# Mutating a minibinder against glycine cleavage system H protein

The target is the glycine cleavage system H protein of Nitratidesulfovibrio vulgaris.

Target sequence: MSIPADLLYTDTHEWVRIEGDEAVIGITQFAQEQLGDLTFVDLPAVGDTLATGQEMGSVESVKAASELYSPLAGTVSAVNDALSGAPELVNQSPYTDGWMVRVKLSATPEGLLSAADYEAVVAREAH

Starting binder sequence: SPPPRIVDFTKPPRSEAARRNQIATMERVVRRVERAVRAEKGDPDAPVSDAEFRRALERLRLPEVAPLLLEERRRMLQ

All structures and changes in binding described here are computed predictions, and none has been checked by measurement.

## Step 1: Tyr6 and Ile65

The binder receives tyrosine in place of Ile6, a loop residue resting against the target's helical Ala31, Gln34 and Leu35, and isoleucine in place of Val65, which touches target Lys63. The variant ranks worse than the starting design, which remains the reference. It cannot be placed reliably on the target, so its contacts are unknown. Both side chains grow, and either might crowd its site.

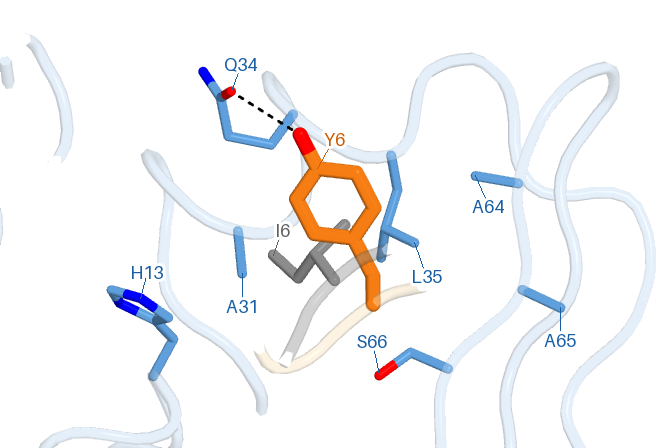
Tyrosine in place of binder Ile6 near target Ala31, Gln34 and Leu35, with the old side chain gray, the new one orange and target residues blue. Here and below, any dashes link polar atoms that lie close in one sampled model; the text counts only contacts that most of the models share.

## Step 2: Met7 and Trp8

Methionine goes in place of binder Val7, whose backbone hydrogen-bonds to that of target Ala65, and tryptophan in place of Asp8, which forms a salt bridge with target Lys63. The pair is predicted to be damaging, and no dependable binding mode emerges. Tryptophan cannot supply the negative charge that lysine attracts, a plausible cause, although methionine may contribute.

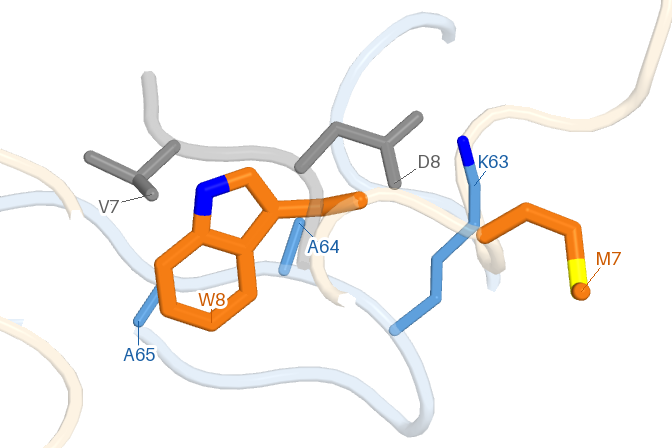
Binder Met7 and Trp8, overlaid on the reference pose, beside target Lys63, Ala64 and Ala65.

## Step 3: Tyr7 and Leu28

Here the binder has tyrosine in place of Val7, the backbone partner of target Ala65, and leucine in place of Arg28, a first-helix residue paired with target Glu67. This ranks far worse, with the binder's position uncertain. Leucine forfeits the charge pair, and a bulky ring could disturb the backbone pairing.

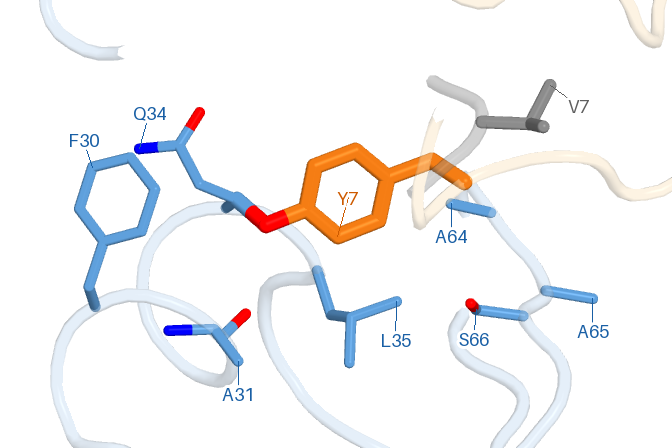
Tyrosine in place of binder Val7, with target Gln34, Leu35 and Ala65 among the residues drawn.

## Step 4: Asp32 and Trp61

Binder Arg32 lies against target Phe40, hydrogen-bonds to Ser58 and forms a salt bridge with Glu60, while binder Arg61 touches target Thr39. With aspartate in place of Arg32 and tryptophan in place of Arg61, the design ranks worse. The model gives no trustworthy arrangement, but an acid facing Glu60 would be expected to repel it.

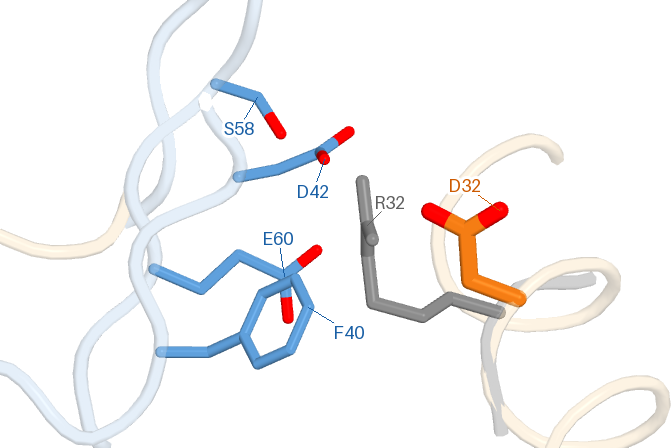
Binder Asp32, overlaid on the reference pose, near target Phe40, Asp42, Ser58 and Glu60.

## Step 5: Val9 and Gln64

This step puts valine in place of binder Phe9 and glutamine in place of Glu64. Phe9 lies along target Lys63, Ala64 and Ala65, sharing a backbone hydrogen bond with Lys63, whereas Glu64 only grazes target Val62 and Lys63. The mutations are predicted to be damaging and leave the docking unresolved. Valine may cover too little of the surface that the ring occupied.

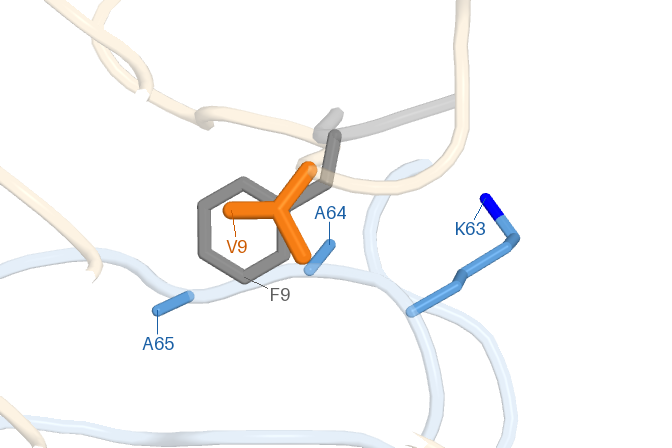
Valine in place of binder Phe9, beside target Lys63, Ala64 and Ala65.

## Step 6: Gly6 and Tyr62

The binder takes glycine in place of Ile6, its contact with the target's Ala31, Gln34 and Leu35, and tyrosine in place of Leu62, which brushes target Ser61 and Val62. The result ranks worse and has no settled placement. Glycine removes a nonpolar side chain and loosens the backbone, which could explain the decline regardless of the tyrosine.

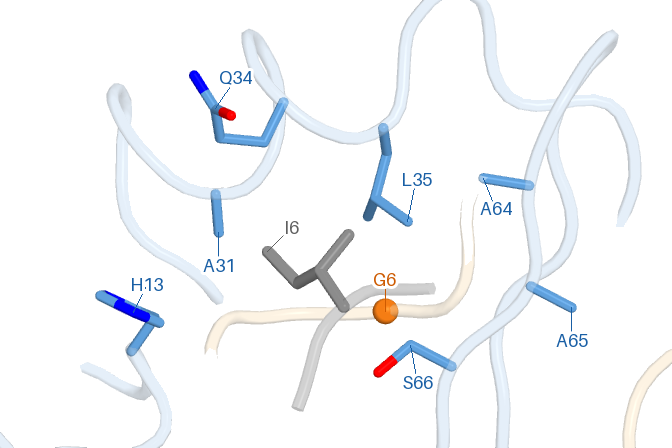
Glycine in place of binder Ile6, near target Ala31, Gln34 and Leu35.

## Step 7: Asp9, Leu11 and Met62

The mutations are aspartate in place of binder Phe9, leucine in place of Lys11 and methionine in place of Leu62. Phe9 covers target Lys63 through Ala65, Lys11 has no lasting partner, and Leu62 skims target Ser61 and Val62. Together they are predicted to be damaging, and the interface cannot be read. Aspartate is probably a poor match for the nonpolar alanines, even with a lysine nearby.

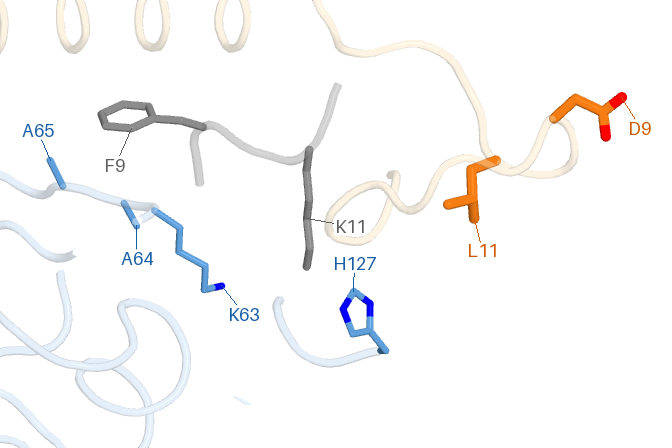
Binder Asp9 and Leu11, overlaid on the reference pose, with target Lys63, Ala64, Ala65 and His127.

## Step 8: Glu8, Gly14 and Met32

The binder now carries glutamate in place of Asp8, the partner of target Lys63; glycine in place of Arg14, in faint contact with target His127; and methionine in place of Arg32, which engages target Phe40, Ser58 and Glu60. It ranks far worse, without a credible docking. Glutamate keeps its charge while methionine gives up the pairing with Glu60, making position 32 the more obvious suspect.

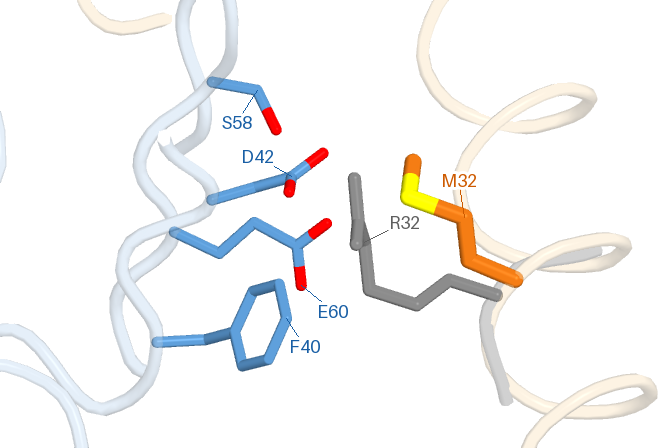
Binder Met32, overlaid on the reference pose, near target Phe40, Ser58 and Glu60.

## Step 9: Met5, Ile7 and Leu64

Binder Arg5 leans on target Thr12 and makes a backbone hydrogen bond to Ser66. This step installs methionine in place of Arg5, isoleucine in place of Val7, which pairs with target Ala65, and leucine in place of Glu64, at the fringe of target Val62 and Lys63. The combination ranks worse and its placement is doubtful. The old contacts offer no clear explanation, since these side chains could all keep the backbone bonds.

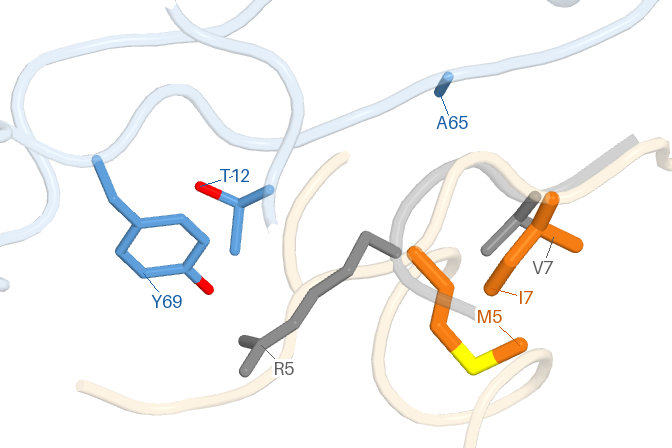
Binder Met5 and Ile7, with target Thr12, Ala65 and Tyr69.

## Step 10: Lys21 and Met53

Lysine goes in place of Asn21 in the binder's first helix, and methionine in place of Phe53 in its second. Neither original residue touches the target consistently. The variant ranks far better and becomes the reference, carrying both mutations forward.

Lys21 forms a salt bridge with target Glu67, and binder Arg28 now reaches target Glu55 as well. Added positive charge beside these acids is the likeliest reason. Met53 makes no stable contact with the target, although an indirect effect through the binder's fold cannot be excluded.

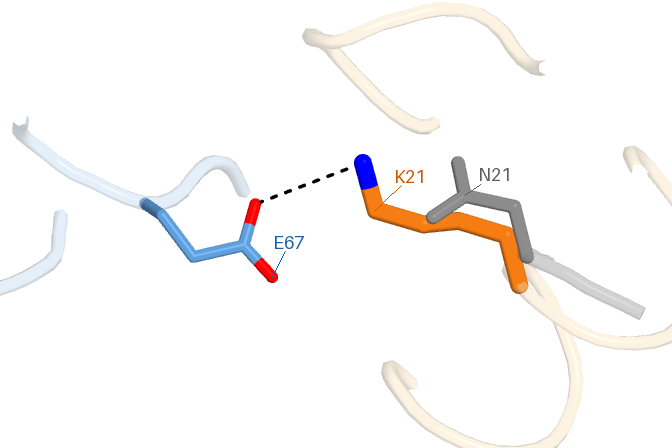
Lysine in place of binder Asn21, with target Glu67.

## Step 11: Leu32 and Leu61

The binder gets leucine in place of both Arg32, which meets target Phe40 and Glu60, and Arg61, which touches target Thr39. The predicted damage is large, and no reliable complex is obtained. Leucine might still suit Phe40, but losing both positive charges probably leaves Glu60 poorly compensated.

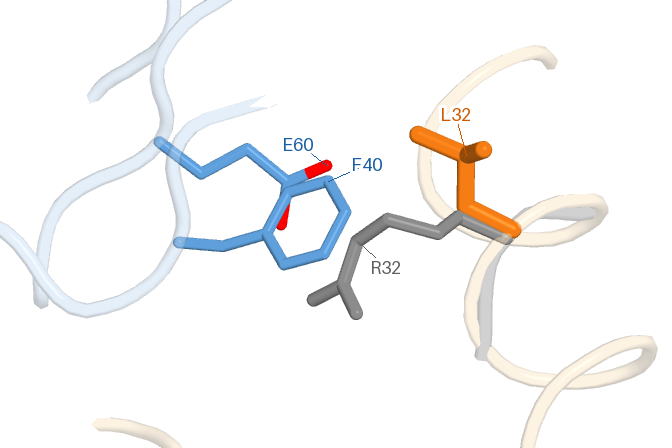
Binder Leu32, overlaid on the reference pose, beside target Phe40 and Glu60.

## Step 12: Ile7, Leu29 and Gln65

Three binder valines change: isoleucine in place of Val7, leucine in place of Val29 and glutamine in place of Val65. In the reference they contact target Ala65, Glu60 and Lys63, respectively. Modest as these mutations look, the design ranks far worse and its orientation is unclear. Each side chain is larger, so tight spacing is one possible explanation.

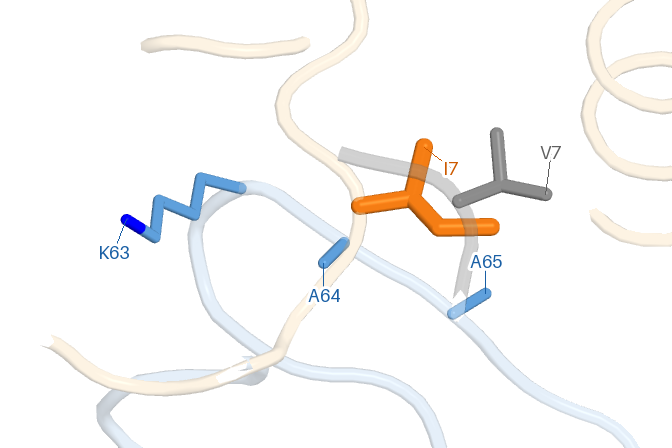
Binder Ile7, overlaid on the reference pose, with target Lys63, Ala64 and Ala65.

## Step 13: His6 and Tyr29

This variant has histidine in place of binder Ile6, which in the current reference touches target Ser66 as well as Ala31, Gln34 and Leu35, and tyrosine in place of Val29, which abuts target Glu60. It is predicted to be severely damaging, with no convincing fit. Histidine joins tyrosine and glycine in suggesting that position 6 prefers a branched nonpolar residue, though none was tested alone.

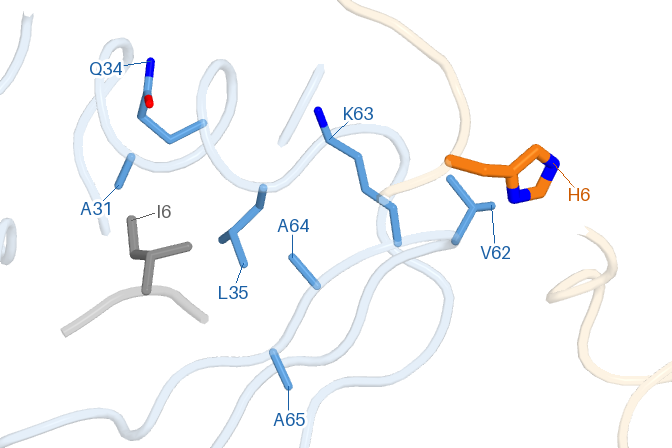
Binder His6, overlaid on the reference pose, near target Ala31, Gln34 and Leu35.

## Step 14: Trp8, Ile9 and Phe32

The binder receives tryptophan in place of Asp8, isoleucine in place of Phe9 and phenylalanine in place of Arg32. Asp8 and Phe9 both hold target Lys63, and Arg32 contacts target Phe40 and Glu60. The design ranks far worse, and its new contacts cannot be established. The extra hydrophobic surface seemingly cannot make up for the lost charges and the Phe9 ring.

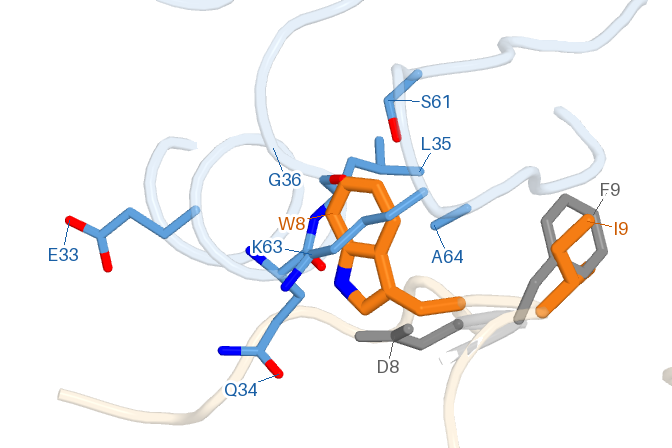
Binder Trp8 and Ile9, overlaid on the reference pose, near target Gln34, Leu35, Lys63 and Ala64.

## Step 15: Ile5, Lys28 and Gln60

This step introduces isoleucine in place of binder Arg5, lysine in place of Arg28 and glutamine in place of Leu60. Arg5 contacts target Thr12 and Ser66, Arg28 pairs with target Glu55 and Glu67, and Leu60 just reaches target Thr39. The set is predicted to be strongly advantageous, and all three mutations enter the new reference.

Ile5 keeps the backbone bond to Ser66 and nestles against target His13 as well as Thr12. Lys28 preserves the salt bridges, and Gln60 lightly touches target Thr39 and Val62. Meanwhile binder Ile6 loses target Ser66, and binder Arg61 leaves Thr39. The broader packing of Ile5 may explain the gain, perhaps through its branched shape, since the step with methionine there ranked worse. No mutation is isolated, however.

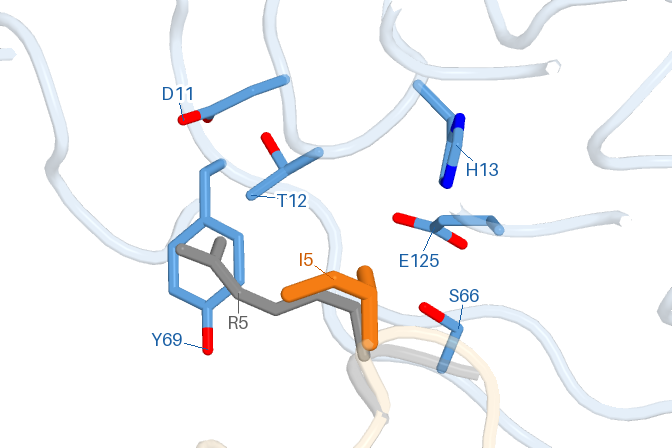
Isoleucine in place of binder Arg5, with target Thr12, His13 and Ser66.

## Step 16: His21, Arg28 and His73

The binder takes histidine in place of Lys21, a partner of target Glu67; arginine in place of Lys28, which bridges target Glu55 and Glu67; and histidine in place of Arg73, which has no regular target contact. This ranks far worse, so the reference stands.

Neither histidine engages the target steadily, Arg28 holds Glu67 but not Glu55, and binder Ile5 loses target His13. Arginine at 28 reached both acids in step 10, so the likelier cause is position 21, where a shorter, mostly neutral histidine fails to keep the salt bridge.

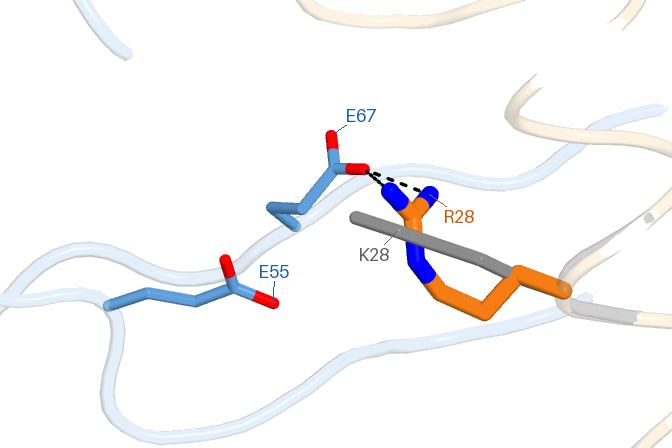
Arginine in place of binder Lys28, with target Glu55 and Glu67.

## What the target wants from a binder

The best design is that of step 15, which ranks far better than the start and has a confidently predicted interface. It carries Ile5, Lys21, Lys28, Met53 and Gln60.

Final binder sequence: SPPPIIVDFTKPPRSEAARRKQIATMEKVVRRVERAVRAEKGDPDAPVSDAEMRRALERQRLPEVAPLLLEERRRMLQ

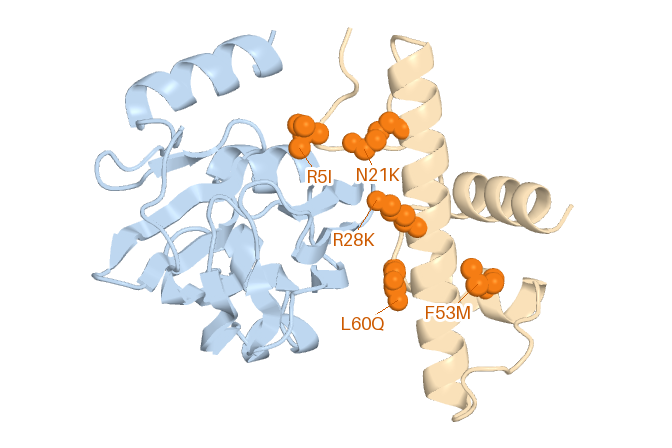
The final complex, with the target pale blue, the binder pale orange and side chains that differ from the start as orange spheres.

The predictions favor a binder loop that follows the target's backbone from Lys63 to Ser66, hydrogen-bonded through positions 5, 7 and 9. Its preferred side chains are branched and nonpolar at 5, against target Thr12 and His13, and at 6, against Ala31, Gln34 and Leu35. These are followed by valine at 7, aspartate at 8 for target Lys63, and phenylalanine at 9.

They also favor positive charges facing the target's acids: binder Lys21 for Glu67, Lys28 for Glu55 and Glu67, and Arg32 for Glu60 beside Phe40. In the final model, binder Arg61 also pairs with Glu60, and binder Leu62 makes a backbone hydrogen bond with target Val62. Compact valines at binder positions 29 and 65 sit against target Glu60 and Lys63.

The changes to avoid are neutralizing or reversing those charges, enlarging the interface valines, and replacing Ile6 or Phe9. Because every step combined mutations, these preferences for individual positions remain inferences.